# Editing a minibinder against a Streptomyces carrier domain-containing protein

The target was a carrier domain-containing protein from Streptomyces.

Target sequence: MAERLLAEIWEELLGVTGVGAGDDFFALGGHSLLATRLTGRIAARIGTRVPLRLVFEHPVLADLAQHLPASDSWASSEAIPRVQRVRGRIGR

Starting binder sequence: MSKKKKRDKKIFKILTAILDDPKDREILIKLLKKKNKKALLKALKKIVSKYSPNITEEDVKEILIAAIVYLEEELELKKKKK

Predicted starting complex, target first:
């Protein structure tokens, strides 16, 4: 449900493309400051701040998405693939 | 490789514990609104020592930066609510 929105936010914050539902935020280069910004970007999209603890406890995208509060912002139920291109280097 | 990631996880764990404690959050919010960086750092050092007495000043500053960003964004959201 929220997986596509999270993937877009992660790609923007981490500077990568091809984030999949099975990717780990910290394995992709996340850390404390980026996790704080992640919760801020989620809040901007859904109007409610989620606890920073959820990112610590659920660093995998699909798991985090399942623990986010329901919101009209995820009205689309499109799931993303578990594995996508990670760190895309297109054009080389 | 693993040494930096272990430090990052430790710092993140402390940050989440501080932001989950309403008393610690209120202290930091009040000081943040006063825009006194020295007082904020001093208060955060005291708070963090509860979780890691051997914390370095570099780690405290990293926690401070992340906490400031978190709390400022939270305050902005409350303003936009009504």
């Amino acid at each position: 449900m929220a997986e596509r929105l999270l993937a877009e936010i992660w790609e923007e914050l981490l500077g990568v493309t091809g984030v999949g539902a099975g990717d780990d935020f910290f394995a992709l280069g996340g850390h404390s400051l980026l996790a704080t910004r992640l919760t801020g970007r989620i809040a901007a999209r859904i109007g409610t701040r989620v606890p920073l603890r959820l990112v610590f406890e659920h660093p995998v995208l699909a798991d985090l998405a399942q623990h986010l509060p329901a919101s009209d912002s995820w009205a689309s139920s499109e799931a993303i693939p578990r594995v996508q291109r990670v760190r895309g280097r297109i054009g080389r | 490789m693993s040494k930096k990631k272990k430090r990052d996880k430790k710092i993140f764990k402390i940050l989440t514990a501080i932001l989950d404690d309403p008393k610690d959050r209120e202290i930091l919010i009040k000081l943040l609104k006063k825009k006194n960086k020295k007082a904020l750092l001093k208060a955060l050092k005291k708070i963090v020592s509860k979780y890691s007495p051997n914390i370095t000043e570099e780690d405290v500053k990293e926690i401070l930066i992340a906490a400031i960003v978190y709390l400022e964004e939270e305050l902005e959201l409350k303003k936009k609510k009504k």

All structures and binding effects described here came from computation, not from measurement.

## Mutant 1

The bottom line on p.Thr16Ala/p.Val69Ala/p.Tyr70Lys/p.Glu74Asp was poorer predicted binding than the starting design. In that binder, Thr16 had rested against target Leu52 and Arg53, and Val69 against target Leu33, Thr36 and Arg37. Binder Tyr70 had met target Thr36 and made a backbone hydrogen bond with target Arg49, which binder Glu74 only grazed. The mutant could not be placed reliably. Lost nonpolar surface may have mattered, but no single edit could be blamed.

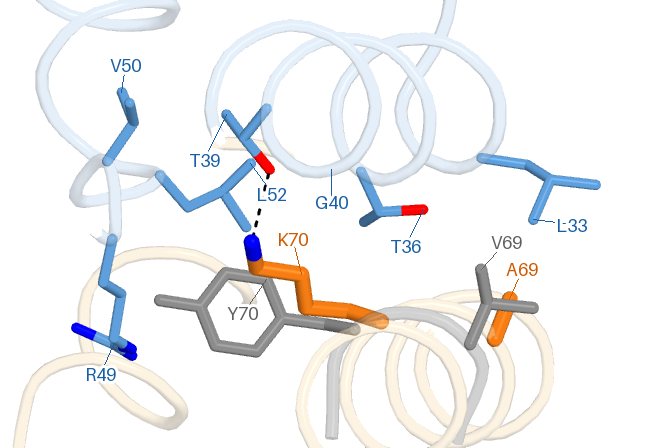
Binder edits p.Tyr70Lys and p.Val69Ala, with old side chains in gray, new ones in orange and target residues, including Leu33, Thr36 and Arg49, in blue. The close-ups each come from a single predicted structure, whose polar contacts are dashed; the text follows the consensus of the predictions, so the two can differ.

## Mutant 2

Judged against the starting design, p.Ile11Tyr/p.Asp20Glu/p.Tyr70Asp had a looser predicted hold on the target. Binder Ile11 had skimmed target Ser32, and binder Asp20 had formed a salt bridge with target Arg53. No dependable model of the new complex emerged. Since glutamate preserved the charge at position 20, likelier suspects were the added bulk at 11 or the short acid replacing the ring at 70.

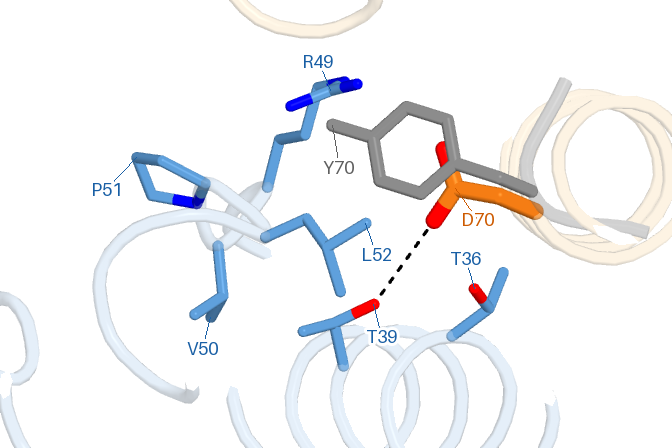
Binder edit p.Tyr70Asp beside target Thr36, Arg49 and Leu52.

## Mutant 3

For binding to the target, p.Leu77Trp was predicted to be favorable, and it became the best design so far. Leu77, on the binder's fourth helix, had reached only target Ala43. Tryptophan kept that contact and spread across target Gly47, Thr48 and Arg49, suggesting that its broad ring covered surface leucine could not.

Contacts shifted elsewhere too. Binder Asp8 and Lys9 picked up target His31 and Phe26, respectively. Binder Val69 let go of target Thr36 and Arg37, and binder Tyr70 lost its backbone hydrogen bond with target Arg49.

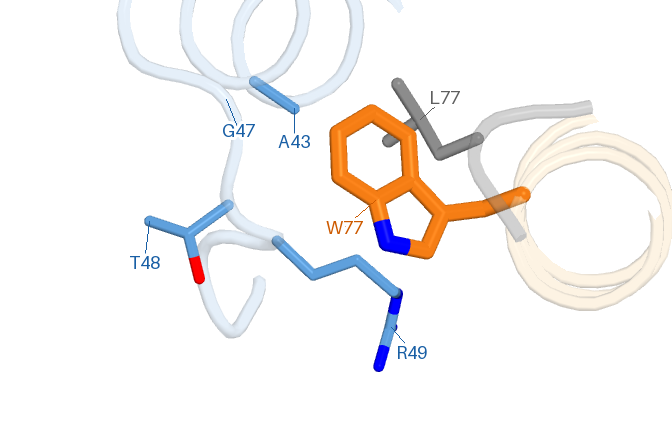
Binder edit p.Leu77Trp with target Ala43, Gly47, Thr48 and Arg49.

## Mutant 4

For p.Ile65Met/p.Tyr70Trp/p.Glu74Tyr, the computed verdict was a large loss against the best design so far. There, binder Ile65 touched target Leu33, while binder Tyr70 and Glu74 held target Arg49 through a hydrogen bond and a salt bridge, respectively. The mutant's position was uncertain, but it had given up both the hydroxyl at 70 and the charge at 74, and its larger rings may have crowded the area.

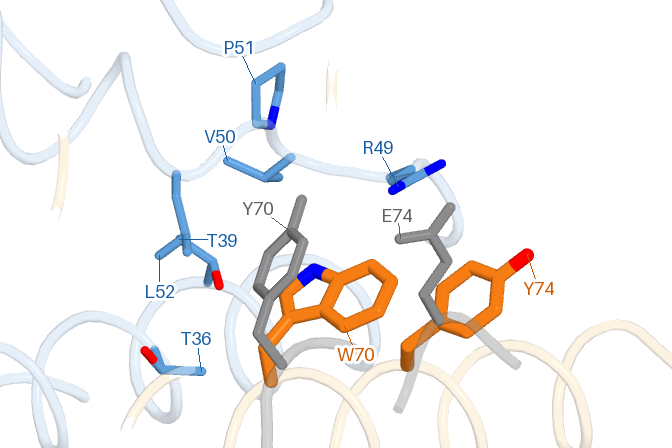
Binder edits p.Tyr70Trp and p.Glu74Tyr near target Thr36, Arg49 and Leu52.

## Mutant 5

The predicted effect of p.Phe12Pro was unfavorable for binding. Phe12, on the binder's first helix, had nestled among target Phe26, Ser32, Ala35, Leu52, Val55 and Phe56, with a backbone hydrogen bond to that serine. No trustworthy placement was found for the mutant. Proline probably filled this largely hydrophobic pocket poorly and, lacking a backbone amide hydrogen, may also have distorted the helix.

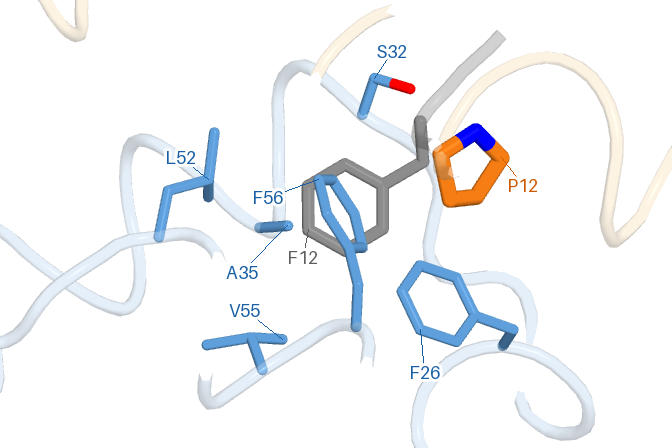
Binder edit p.Phe12Pro among target Phe26, Ser32, Leu52 and Phe56.

## Mutant 6

The bottom line on p.Tyr70Gln was essentially unchanged predicted binding, so the edit was not kept. Binder Tyr70 had contacted target Thr36 and Leu52 and hydrogen-bonded to target Arg49, whereas glutamine retained only the threonine contact. Apparently neither the ring nor that hydrogen bond was essential.

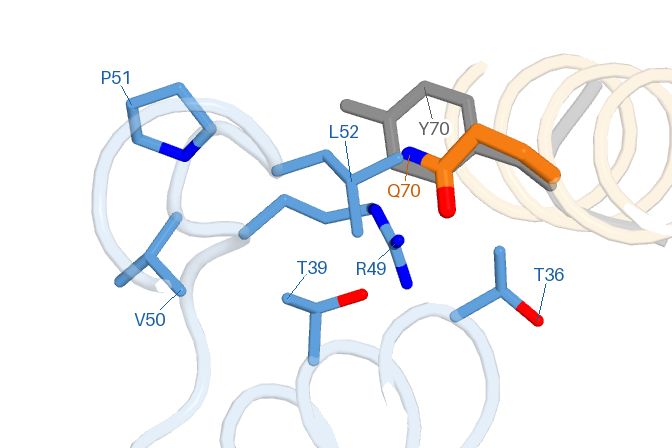
Binder edit p.Tyr70Gln beside target Thr36, Arg49 and Leu52.

## Mutant 7

Judged against the best design so far, p.Val69Asn had a modelled hold that was neither firmer nor looser, and valine stayed. Both side chains touched target Leu33, and asparagine added a hydrogen bond to target Thr36. That bond may have merely repaid the cost of taking a polar amide out of water.

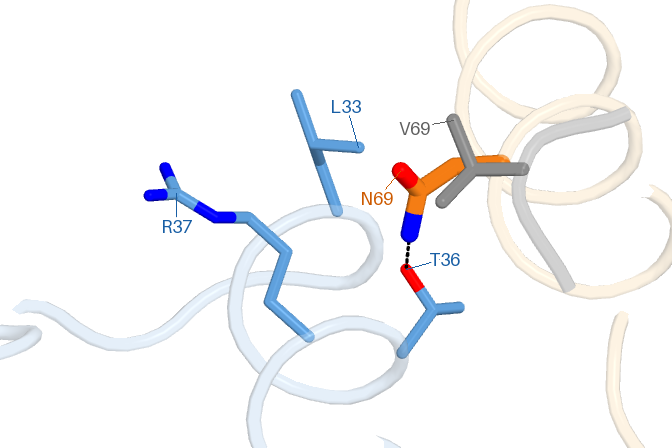
Binder edit p.Val69Asn with target Leu33, Thr36 and Arg37.

## Mutant 8

Against this target, p.Phe12Tyr/p.Thr16Tyr/p.Ala66Leu/p.Glu73Asn was predicted to be strongly unfavorable. Binder Phe12 had filled the hydrophobic pocket, Thr16 had lain against target Leu52 and Arg53, and Ala66 against target Ser32. Binder Glu73 had only brushed the target. The new contacts could not be established, but enlarging three closely fitted side chains at once plausibly overcrowded the interface.

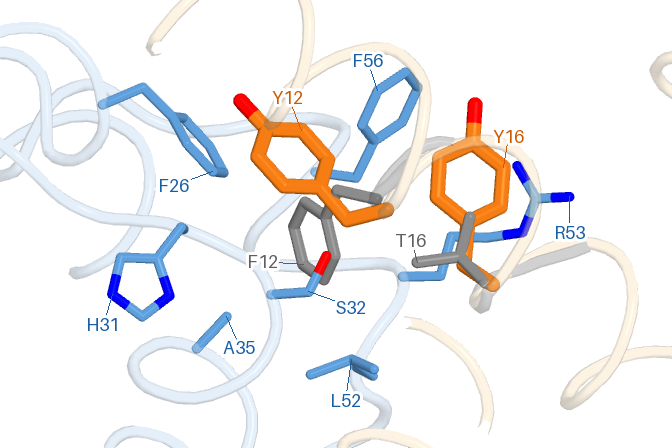
Binder edits p.Phe12Tyr and p.Thr16Tyr, overlaid on the earlier design's pose, with target Phe26, Ser32, Leu52, Arg53 and Phe56.

## Mutant 9

The computed verdict on p.Thr16Pro/p.Ile65Leu/p.Tyr70Gly/p.Glu73Ser was a large loss. The edits replaced binder side chains facing target Leu33, Thr36, Leu52 and Arg53, and left no convincing bound arrangement. Proline in the first helix and glycine in the fourth could have destabilized both binding helices, although the effects were not separated.

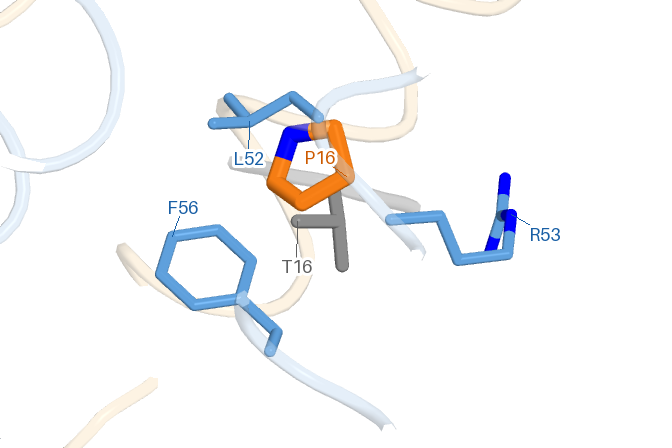
Binder edit p.Thr16Pro near target Leu52, Arg53 and Phe56.

## Mutant 10

The effect of p.Lys5Val was favorable for predicted binding, and the edit was carried forward alongside Trp77. On the binder's first helix, Lys5 had touched target Ala27, while valine met target Phe26 instead. A compact nonpolar side chain probably suited that aromatic surface. Binder Lys9 also gained a salt bridge with target Asp24, which may have contributed.

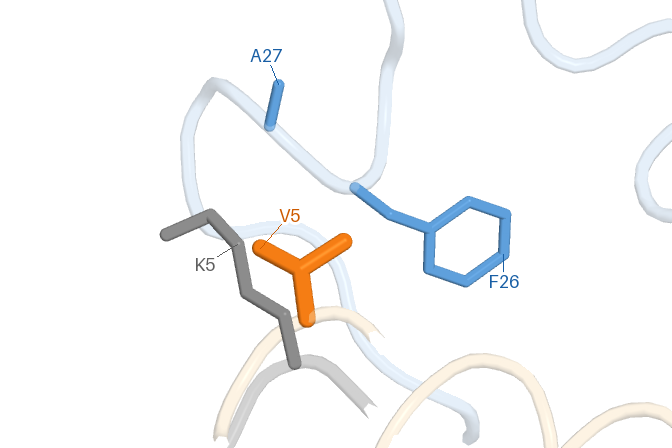
Binder edit p.Lys5Val beside target Phe26 and Ala27.

## Mutant 11

For p.Lys9Tyr/p.Leu15Trp/p.Leu19Val/p.Glu74Gln, the bottom line was much poorer predicted binding. Binder Lys9 and Glu74 had formed salt bridges with target Asp24 and Arg49, respectively, which their uncharged replacements could not do. Binder Leu15 and, faintly, Leu19 had touched target Leu52, where tryptophan may have been too bulky. Without a reliable structure, these explanations remained tentative.

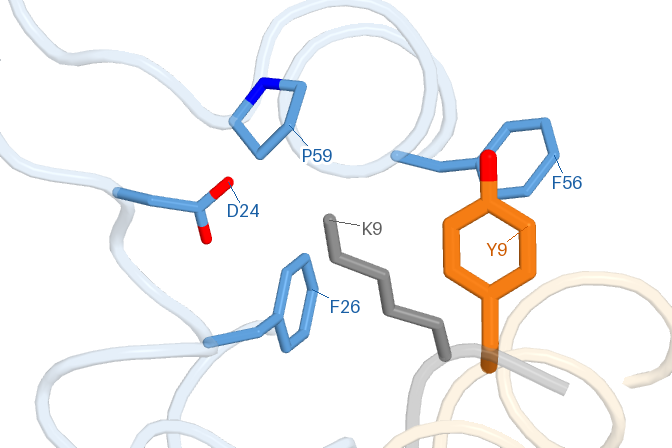
Binder edit p.Lys9Tyr with target Asp24, Phe26, Phe56 and Pro59.

## Mutant 12

Compared with the best design so far, p.Asp8Tyr/p.Phe12Ile/p.Glu62Asp/p.Ile65Val had a far looser predicted hold. Binder Asp8 had leaned on target His31, and binder Glu62 had made only glancing contact nearby. Where the mutant would sit was unclear. Isoleucine at binder position 12, branching close to the backbone, may have fitted the pocket badly, and the shorter valine at 65 may have fallen short of target Leu33.

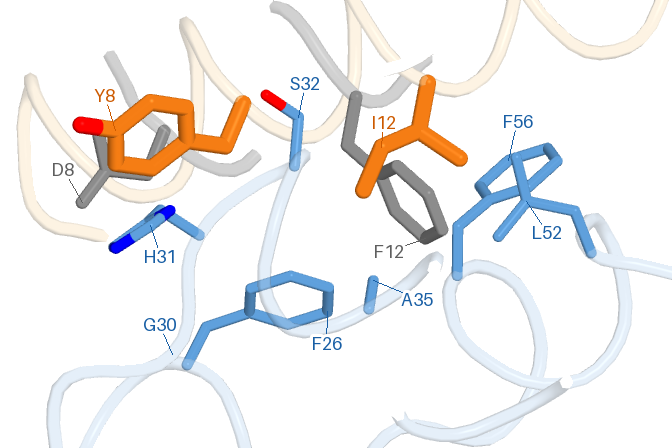
Binder edits p.Phe12Ile and p.Asp8Tyr among target Phe26, His31, Ser32 and Phe56.

## Mutant 13

Toward the target, p.Asp8Asn/p.Lys9Arg/p.Tyr70Gln was computed to be favorable, and all three edits were kept. Binder Asn8 preserved the contact with target His31 and added a hydrogen bond to the backbone of target Gly30. Binder Arg9 stayed against target Phe26 without the salt bridge to target Asp24. Binder Gln70 touched target Thr36 and Leu52 but no longer Arg49.

Asparagine can donate a side-chain hydrogen bond where charged aspartate cannot, which offered one explanation. The neutral result for p.Tyr70Gln in mutant 6 also pointed toward the first-helix edits, though neither was tested alone.

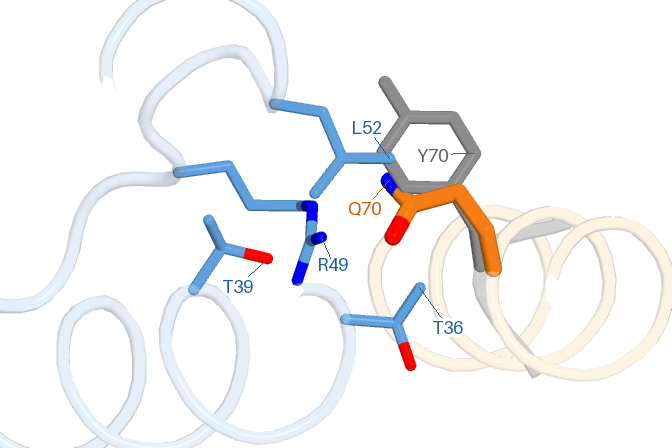
Binder edit p.Tyr70Gln with target Thr36, Thr39, Arg49 and Leu52.

## Mutant 14

On p.Thr16Ile, the predicted verdict was neutral, leaving the best design so far unchanged. Isoleucine kept threonine's contacts with target Leu52 and Arg53 and also reached target Phe56. However, binder Leu15 lost touch with target Leu52, so one hydrophobic contact may simply have been traded for another.

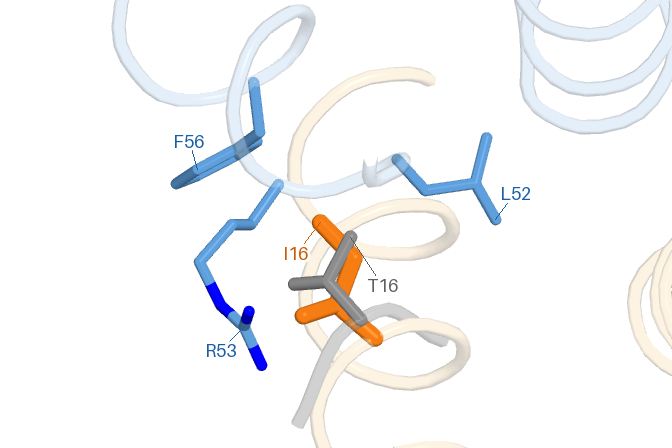
Binder edit p.Thr16Ile beside target Leu52, Arg53 and Phe56.

## Mutant 15

The modelled effect of p.Ala66Ile was strongly unfavorable for binding. On the binder's fourth helix, alanine had touched target Ser32, and isoleucine reached target Leu33 as well. Yet over on the first helix, binder Asn8 lost its hydrogen bond to target Gly30, and binder Phe12 its backbone hydrogen bond with target Ser32. The larger side chain probably acted as a wedge, gaining local contact while unseating the neighboring helix.

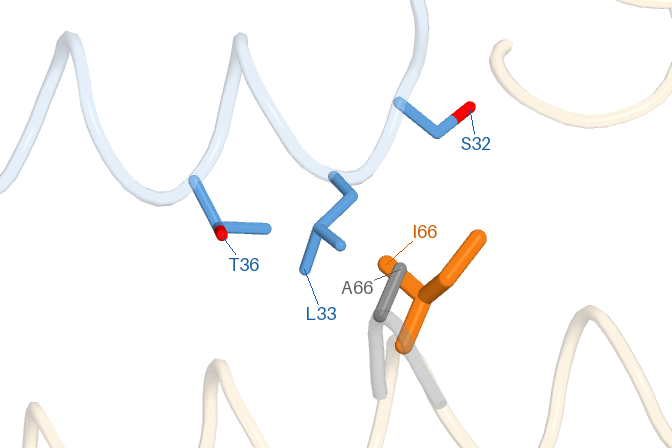
Binder edit p.Ala66Ile near target Ser32, Leu33 and Thr36.

## Mutant 16

The bottom line on p.Lys42Arg was that predicted binding stayed about the same, and the edit was dropped. Neither side chain at this position on the binder's third helix made lasting contact with the target, so exchanging one positive charge for another presumably left the interface alone.

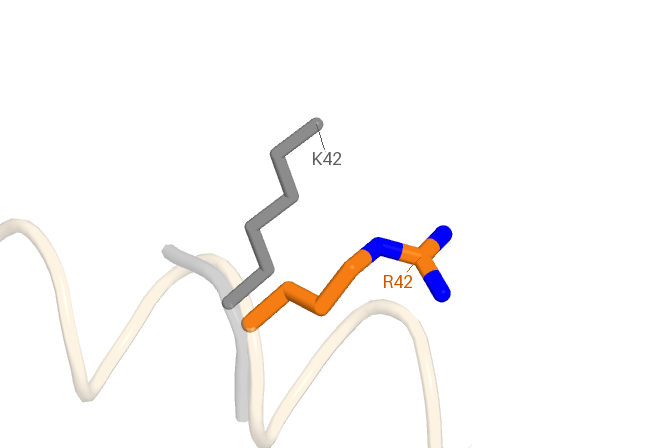
Binder edit p.Lys42Arg, with no target residue near enough to be drawn.

## Mutant 17

Judged against the best design so far, p.Ile11Trp/p.Lys13Leu/p.Leu19Asp/p.Glu62Gln was expected to hold the target far more loosely. Binder Lys13 had lain against target Phe56, while binder Ile11, Leu19 and Glu62 only grazed target Ser32, Leu52 and His31, respectively. These modest contacts did not explain so large a drop, and the mutant gave no credible complex. A charge in place of Leu19 might have disturbed the binder's own fold.

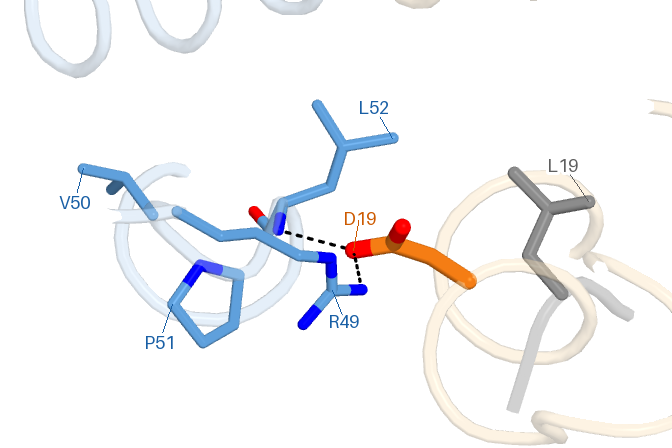
Binder edit p.Leu19Asp with target Arg49, Val50, Pro51 and Leu52.

## Mutant 18

For binding to the target, p.Phe12Leu/p.Thr16Ile/p.Asp20Glu/p.Lys81His was predicted to be favorable, and the edits were kept. Binder Leu12 lost target Val55 but retained the other pocket contacts and the backbone hydrogen bond with target Ser32. Binder Ile16 and the unedited Arg9 both gained contact with target Phe56. Binder Asp20 had by now only skimmed target Arg53, whereas the longer Glu20 formed a salt bridge with it. Binder His81 gave up lysine's faint touch on target Gly47.

Because p.Thr16Ile alone had been neutral, the gain probably involved the other edits, perhaps through the salt bridge or a joint repacking around target Phe56.

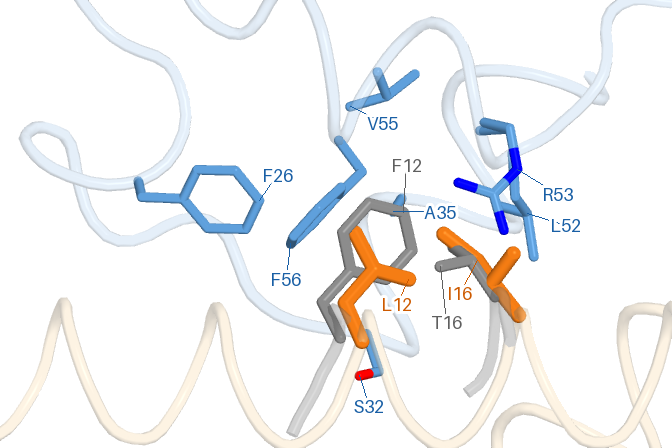
Binder edits p.Phe12Leu and p.Thr16Ile among target Phe26, Ser32, Leu52, Arg53 and Phe56.

## The best design and what this target wants

Mutant 18 was the best design overall, with a confidently modelled interface and far better predicted binding than the start. It carried p.Lys5Val/p.Asp8Asn/p.Lys9Arg/p.Phe12Leu/p.Thr16Ile/p.Asp20Glu/p.Tyr70Gln/p.Leu77Trp/p.Lys81His.

Final binder sequence: MSKKVKRNRKILKILIAILEDPKDREILIKLLKKKNKKALLKALKKIVSKYSPNITEEDVKEILIAAIVQLEEELEWKKKHK

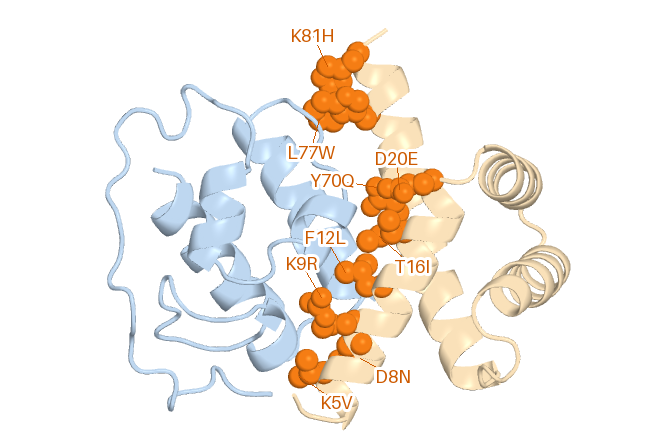
The whole final complex, with the target in pale blue, the binder in pale orange and side chains that differ from the start as orange spheres.

On the binder's first helix, the predictions favored a hydrophobic face against target Phe26, Leu52 and Phe56. It centered on leucine or phenylalanine at binder position 12, supported by Val5, Leu15 and isoleucine or threonine at 16, with the long side chains of Arg9 and Lys13 alongside. Polar contacts flanked it, from binder Asn8 to the backbone of target Gly30 and from binder Glu20 to target Arg53, though both residues arrived with other edits.

On the fourth helix, the predictions favored a broad tryptophan at 77, covering target Ala43 and Gly47 through Arg49, and a small alanine at 66 against target Ser32. Binder Ile65 and Val69 met target Leu33, and binder Glu73 ended up in a salt bridge with target Arg37. Binder position 69 also tolerated asparagine, and 70 accepted tyrosine or glutamine.

The predictions argued most clearly against proline at binder position 12 and a bulky isoleucine at 66. Less directly, they discouraged putting helix breakers elsewhere in the binding helices or enlarging several interface side chains together. An added contact was no guarantee of better predicted binding, especially when it cost hydrogen bonds elsewhere.